# Side-chain replacements in a minibinder against a HicB family protein

The target is a HicB family protein from Candidatus Atribacteria bacterium HGW-Atribacteria-1.

Target sequence: MKKEMIYIILTYMINKEDKMFFAHCPELDIASQGETVEEANNNLKDAVILYLDTIEELGTREEIFKKRNIKIYHYKPKPTSRKINMPKSYNNFPFITQQAMSIT

Starting binder sequence: SRMEAVRRILSFAREKGFTPPPYFSFDPEEAEVFRKKGYVLRRLGNVVVLRLKGSDRVIVILPEEAEDEEEMVRKARELIREVAQ

All structures here are computed models, so every effect on binding is a prediction, not a measurement.

1. With isoleucine in place of the binder's Arg7, predicted binding is about as strong as in the template, the best design so far. Both side chains lie against the target's Glu17 and Phe22, and the binder's Phe26 gains contact with target Ile55. Position 7, in the first helix, seems to contribute nonpolar surface more than charge. The starting design remains the template.

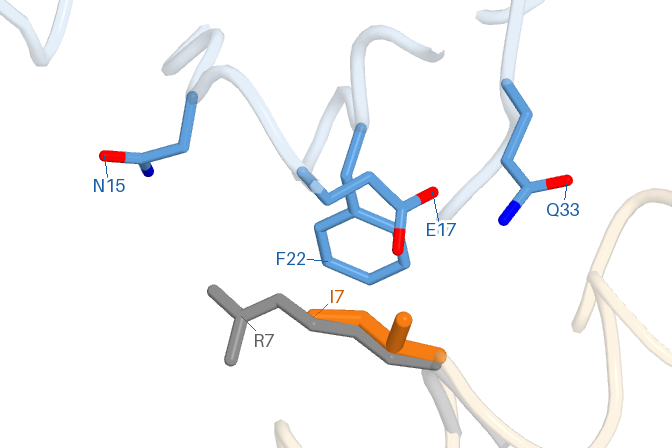
Isoleucine in place of Arg7 near target Glu17 and Phe22, with the old side chain gray, the new one orange and target residues blue. These views use one predicted model apiece and draw its polar contacts as dashes; the description keeps to bonds found in a majority of the models.

2. Tyrosine in place of the binder's Phe24 reads as a large loss in predicted affinity. Phe24, in the first strand, only grazes target Asp29. Tyrosine meets target Ile30 and Tyr51 and hydrogen-bonds to the backbone of Ala47 and Tyr51, but the whole binder shifts. Accommodating the hydroxyl may cost more than these bonds return, and the replacement is dropped.

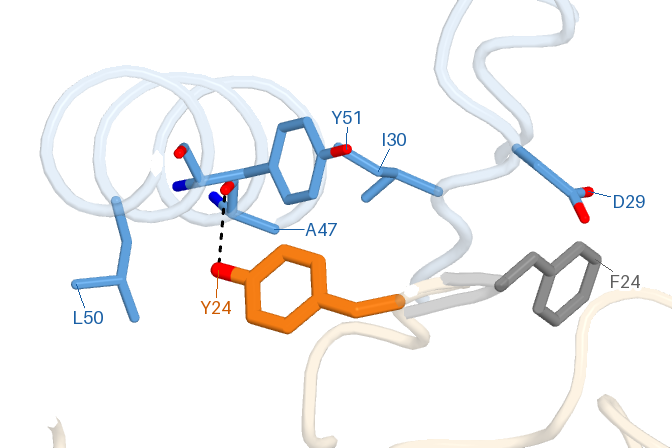
Tyrosine in place of Phe24, with target Ile30, Ala47 and Tyr51.

3. This candidate carries tyrosine in place of Phe24, leucine in place of Phe34 and lysine in place of Leu52, and its predicted hold is looser than the template's. Tyr24 sits among target Ile30, Ala47, Leu50 and Tyr51, again bonding to the Ala47 backbone. In the binder's second helix, Leu34 keeps target Leu50 but loses Thr54. Binder position 52 has no lasting target contact with either side chain. The contacts leave unexplained why the loss is smaller than with Tyr24 alone, and none of the three is kept.

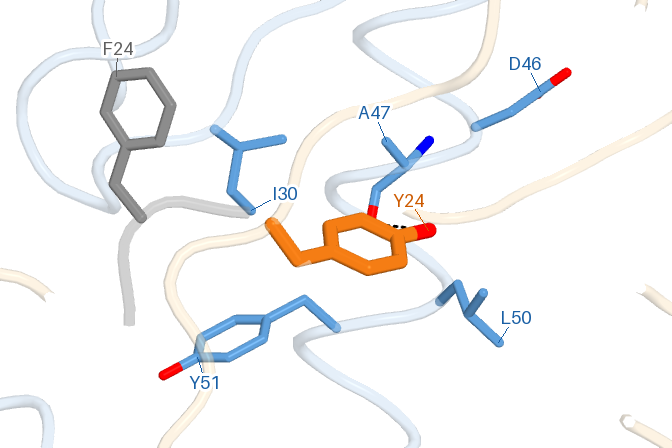
Tyrosine in place of Phe24 beside target Ile30, Ala47, Leu50 and Tyr51, with the old binder overlaid on the new pose.

4. For leucine in place of Val6, tyrosine in place of Pro21 and arginine in place of Phe24, the predicted outcome relative to the template is a large loss. No reliable bound arrangement emerges. In the template, Val6 rests on target Phe22, while Pro21, in a loop, skims target Ala31 and Ser32. Crowding by larger side chains or the new charge could be responsible, but the effects cannot be separated. The template stands.

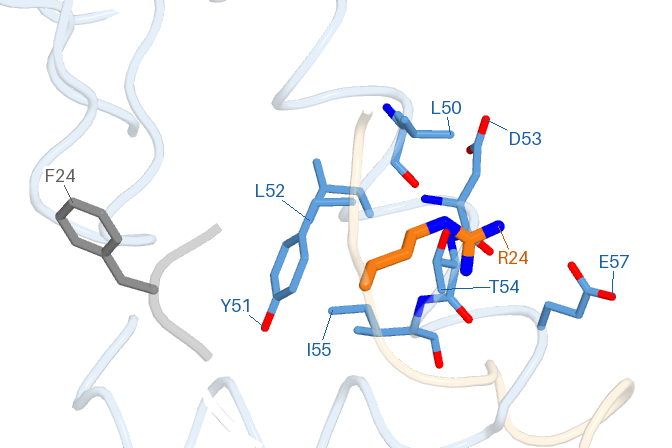
Arginine in place of Phe24 near target Leu50, Tyr51 and Thr54, with the candidate overlaid on the earlier pose.

5. With tyrosine in place of the binder's Phe34, predicted binding is weaker than in the template. Phenylalanine spans Leu50 and Thr54, one turn apart on a target helix, whereas tyrosine retains only Thr54. The added hydroxyl probably suits this largely nonpolar patch poorly, and Phe34 stays.

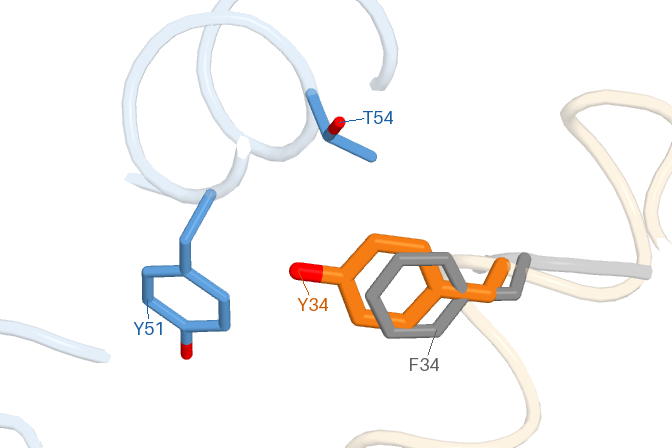
Tyrosine in place of Phe34 near target Tyr51 and Thr54, with the old binder overlaid on the new pose.

6. Isoleucine in place of Phe34 reads as a probable loss in affinity. It too keeps target Thr54 and gives up Leu50, and a new contact between binder Val33 and target Glu57 does not make up the difference. Nonpolar character alone appears insufficient, since the shorter, branched side chain lacks the ring's reach. The replacement is dropped.

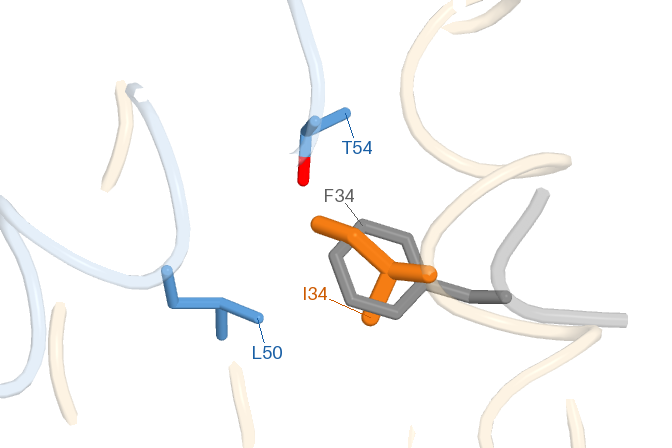
Isoleucine in place of Phe34, with target Leu50 and Thr54.

7. Judged against the template, a candidate with phenylalanine in place of Tyr23, glutamine in place of Glu30 and phenylalanine in place of Ile59 has a looser predicted hold. Binder position 23 moves from target Ile30 to Ser32 and Ala47, and binder Pro20 picks up target Gln33. Gln30 leaves target Leu58 for Ile30 and Tyr51, with a hydrogen bond to the Leu28 backbone. Phe59 loses the faint contact that isoleucine makes with target Leu50. The interface rearranges, no single replacement can be blamed, and the template is unchanged.

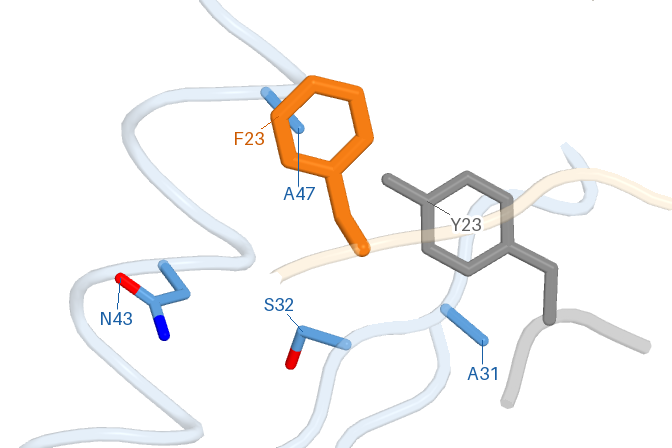
Phenylalanine in place of Tyr23 near target Ala31, Ser32 and Ala47, with the old binder overlaid on the new pose.

8. For leucine in place of Phe34 on its own, the predicted outcome is a loss relative to the template. Leucine only brushes target Leu50 and Thr54. Like tyrosine and isoleucine, it fails to cover both residues well, which suggests that the plain aromatic ring has the size and shape this patch needs. Phe34 is retained.

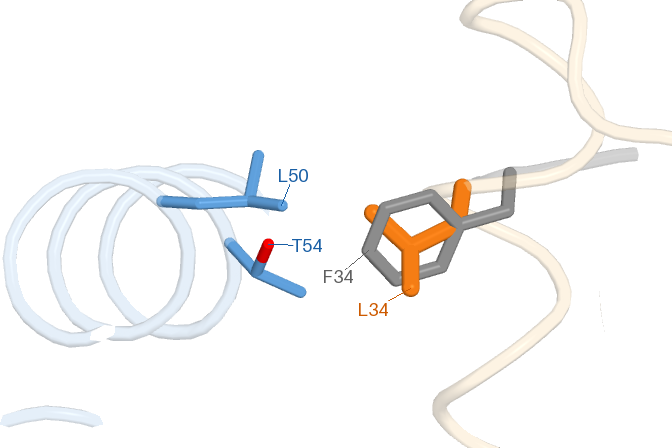
Leucine in place of Phe34, with target Leu50 and Thr54.

9. With alanine in place of Arg14, predicted binding is much weaker than in the template. From the binder's first helix, arginine lays its long side chain against target Met20 and forms a salt bridge with Glu35. Alanine is too short for either, and the complex can no longer be modelled with confidence. Arg14 probably anchors this end of the helix, and it stays.

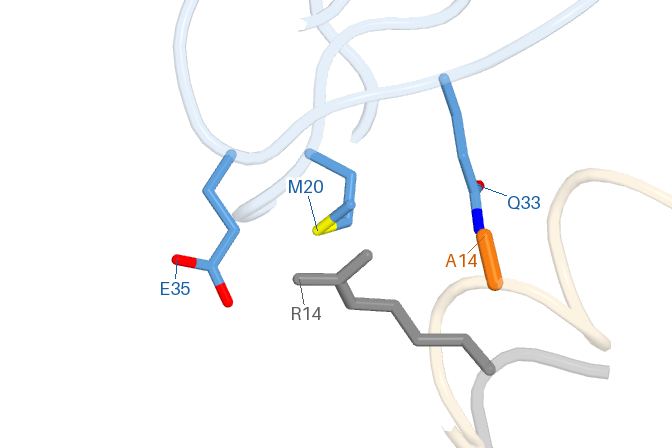
Alanine in place of Arg14 near target Met20 and Glu35, with the candidate overlaid on the earlier pose.

10. Arginine in place of the binder's Met3 reads as a loss in predicted affinity. Methionine lies against the rings of target Phe22 and His24. Arginine keeps Phe22 but leaves His24, instead touching Asn15 and forming a salt bridge with Glu17, while binder Phe26 gains target Ile55. An exposed charge pair apparently does not repay the lost packing, so Met3 is kept.

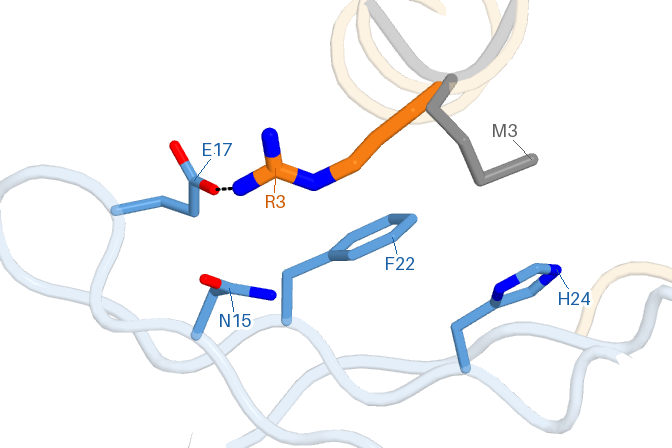
Arginine in place of Met3, with target Asn15, Glu17, Phe22 and His24.

11. With arginine in place of Met3, tyrosine in place of Arg14 and serine in place of Phe24, the predicted hold is far looser than the template's. The binder has no dependable placement. The candidate repeats one unfavorable replacement, removes the charge that pairs with target Glu35 and takes a ring from the binder's first strand. Each could contribute, and none is carried forward.

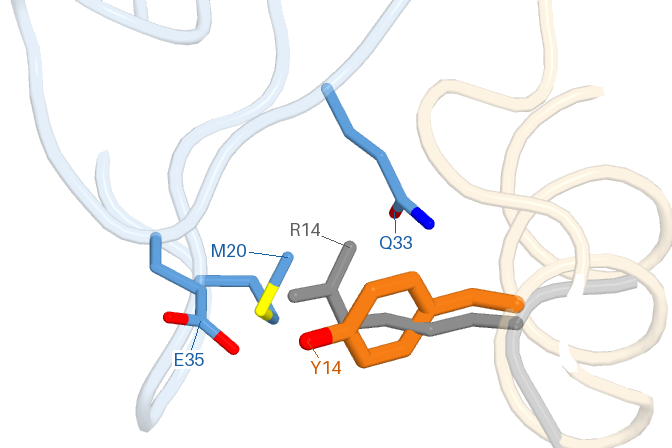
Tyrosine in place of Arg14 near target Met20 and Glu35, with the candidate overlaid on the earlier pose.

12. For methionine in place of Arg7, phenylalanine in place of Pro21 and arginine in place of Val33, the predicted outcome against the template is a large loss. The bound arrangement becomes uncertain. Because position 7 tolerates isoleucine, suspicion falls more on the bulky ring in the binder's loop, or on the charge where Val33 meets nonpolar target Leu58. Neither is isolated here, and the template stands.

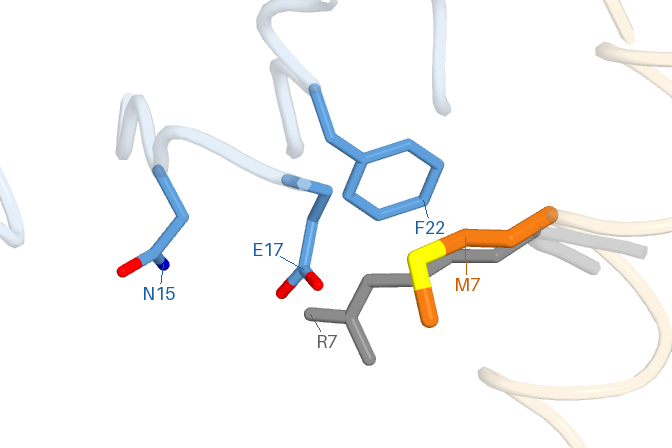
Methionine in place of Arg7, with target Asn15, Glu17 and Phe22.

13. With glutamate in place of Arg7, alanine in place of Pro21 and lysine in place of Tyr23, predicted binding is much weaker than in the template. No trustworthy complex is obtained. Glu7 would put a negative charge beside target Glu17, alanine would relax the binder's loop, and lysine would replace the ring that rests on target Ile30. Any of these could matter, and all three are dropped.

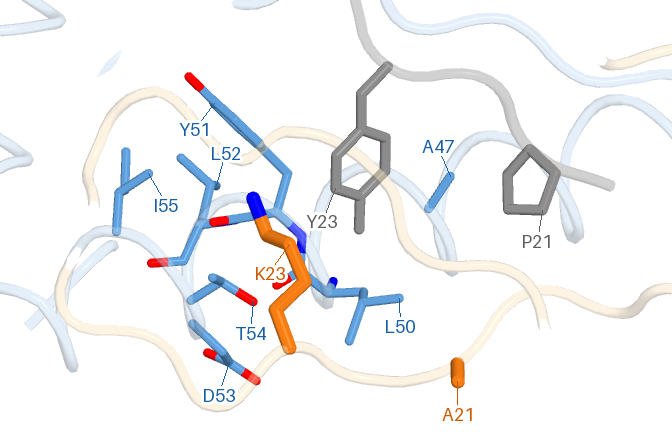
Lysine in place of Tyr23 and alanine in place of Pro21 near target Ala47, Leu50 and Tyr51, with the candidate overlaid on the earlier pose.

14. Glycine in place of the binder's Lys37 reads as a large loss in predicted affinity. Lysine forms a salt bridge with target Glu57, and with glycine the binder finds no well-defined position. Glycine also tends to destabilize helices, so the loss may reflect a weakened second helix as well as the missing charge. Lys37 stays.

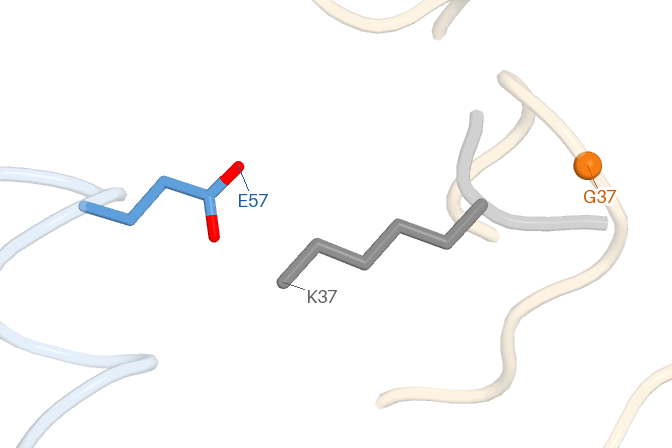
Glycine in place of Lys37, with target Glu57.

15. Judged against the template, a candidate with aspartate in place of Ser11, alanine in place of Pro20 and phenylalanine in place of Tyr23 has a firmer predicted hold. Asp11 hydrogen-bonds to target Gln33, which serine hardly reaches. Ala20 settles against target Asn43, whereas proline only skims Ser32. Phe23 lies on target Asp29 and Ala31 and forms a backbone-to-backbone hydrogen bond with Ala31, as neighboring strands in a sheet do. Better strand pairing may underlie the gain, but Phe23 also appears in unfavorable candidate 7, and credit belongs to the set. This candidate becomes the template.

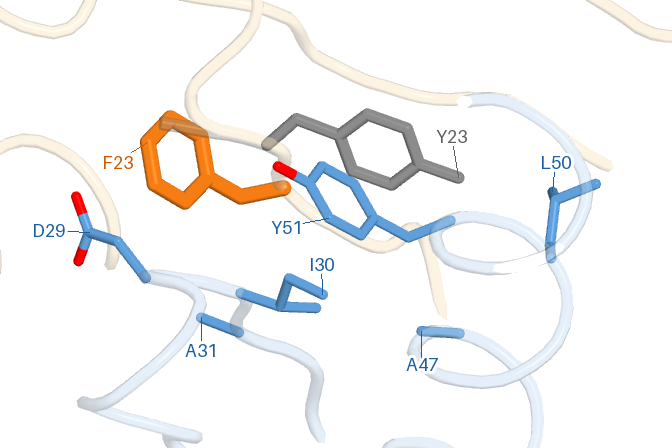
Phenylalanine in place of Tyr23, with target Asp29, Ile30 and Ala31.

16. For valine in place of Leu10, arginine in place of Phe26 and leucine in place of Lys37, the predicted outcome against the new template is a large loss. The binder cannot be placed reliably. In the template, Leu10 covers target Ser32 and Gln33, the loop residue Phe26 lies against target Tyr51, Thr54 and Leu58, and Lys37 touches Thr54 while pairing with Glu57. The candidate shortens the first, charges the second and removes the charge from the third, so the cause may be shared. None is kept.

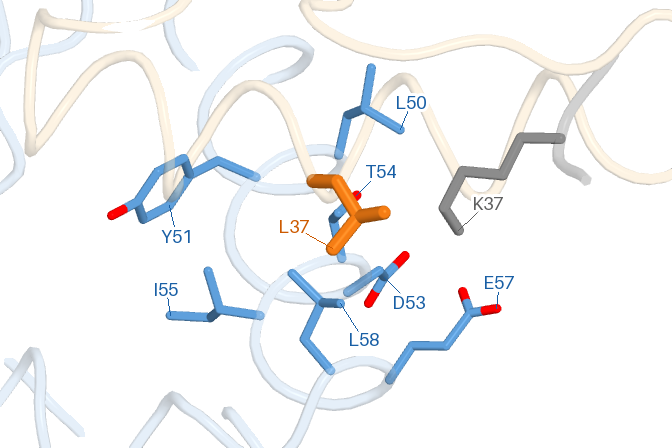
Leucine in place of Lys37 near target Thr54 and Glu57, with the candidate overlaid on the earlier pose.

17. With valine in place of the binder's Pro21, predicted binding is much weaker than in the template. Valine reaches target Ala47, and binder Leu10, Pro22 and Phe23 gain contacts with target Phe22, Ala31 and Tyr51, respectively. However, Met3 loses target His24, Ala20 loses Asn43 and Phe23 loses Asp29. Proline itself touches the target only lightly, so its likely role is to shape the loop and position its neighbors. Pro21 is retained.

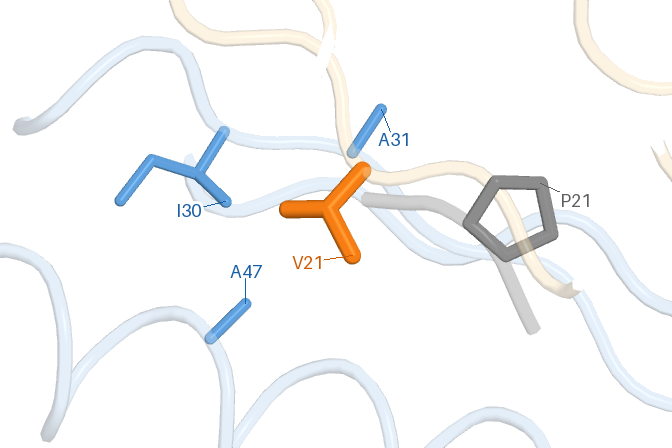
Valine in place of Pro21, with target Ile30, Ala31 and Ala47.

18. Alanine in place of the binder's Pro22 reads as a probable gain in affinity. Both residues, at the start of the first strand, make only slight contact with target Ala31, Ser32 and Ala47. Next door, Pro21 gains a backbone hydrogen bond to target Ser32, although Asp11 also comes near the like charge of target Glu17. Removing the proline ring plausibly lets the backbone align more closely with the target strand. The replacement is kept.

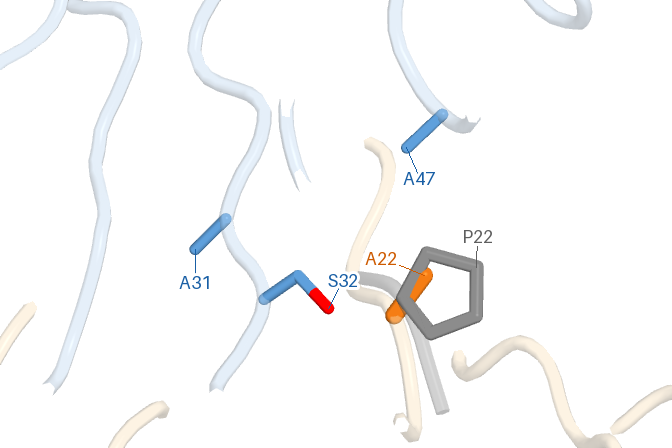
Alanine in place of Pro22, with target Ala31, Ser32 and Ala47.

Candidate 18 is the best design overall, with a confidently modelled interface and stronger predicted binding than the starting design. It carries aspartate in place of Ser11, alanine in place of Pro20 and of Pro22, and phenylalanine in place of Tyr23.

Final binder sequence: SRMEAVRRILDFAREKGFTAPAFFSFDPEEAEVFRKKGYVLRRLGNVVVLRLKGSDRVIVILPEEAEDEEEMVRKARELIREVAQ

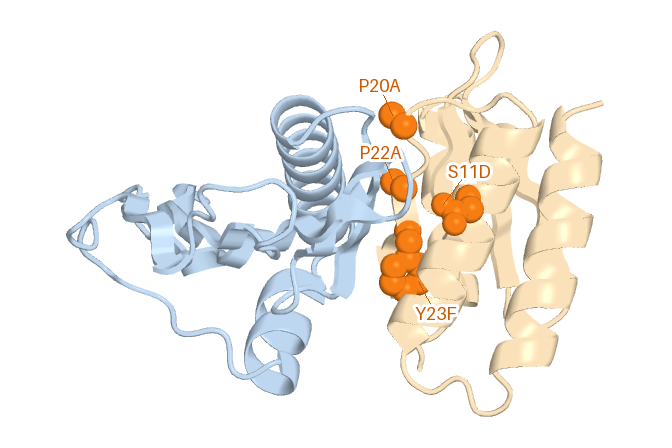
The final complex, with the target pale blue, the binder pale orange and side chains that differ from the start shown as orange spheres.

The predictions favor a binder that pairs its backbone with the target strand from Asp29 to Gln33. In the final model, binder Pro21, Phe23 and Ser25 hydrogen-bond to target Ser32, Ala31 and Asp29, respectively. Proline is preferred at 21 and alanine at 22, while Asp11, Ala20 and Phe23 are supported only as a group.

Along the target helix, the predictions favor plain aromatic rings. Binder Phe24 now sits among target Ile30, Ala47, Leu50 and Tyr51, Phe26 covers Tyr51, Thr54 and Leu58, and Phe34 spans Leu50 and Thr54. The binder's first helix supplies nonpolar packing, with Met3 and Val6 on target Phe22 and Leu10 on Ala31 to Gln33, and position 7 accepts arginine or isoleucine.

Long, basic side chains are favored at binder positions 14 and 37. Lys37 pairs with target Glu57, and Arg14 retains Met20, although its Glu35 salt bridge is absent from the final model. Binder Arg2 pairs with target Asp29 and Glu64 with Lys67 and Arg68, but neither position is varied. The predictions disfavor a hydroxyl on the rings at 24 or 34, leucine or isoleucine at 34, arginine at 3, valine at 21 and truncation of 14 or 37, even where the replacement brings new contacts.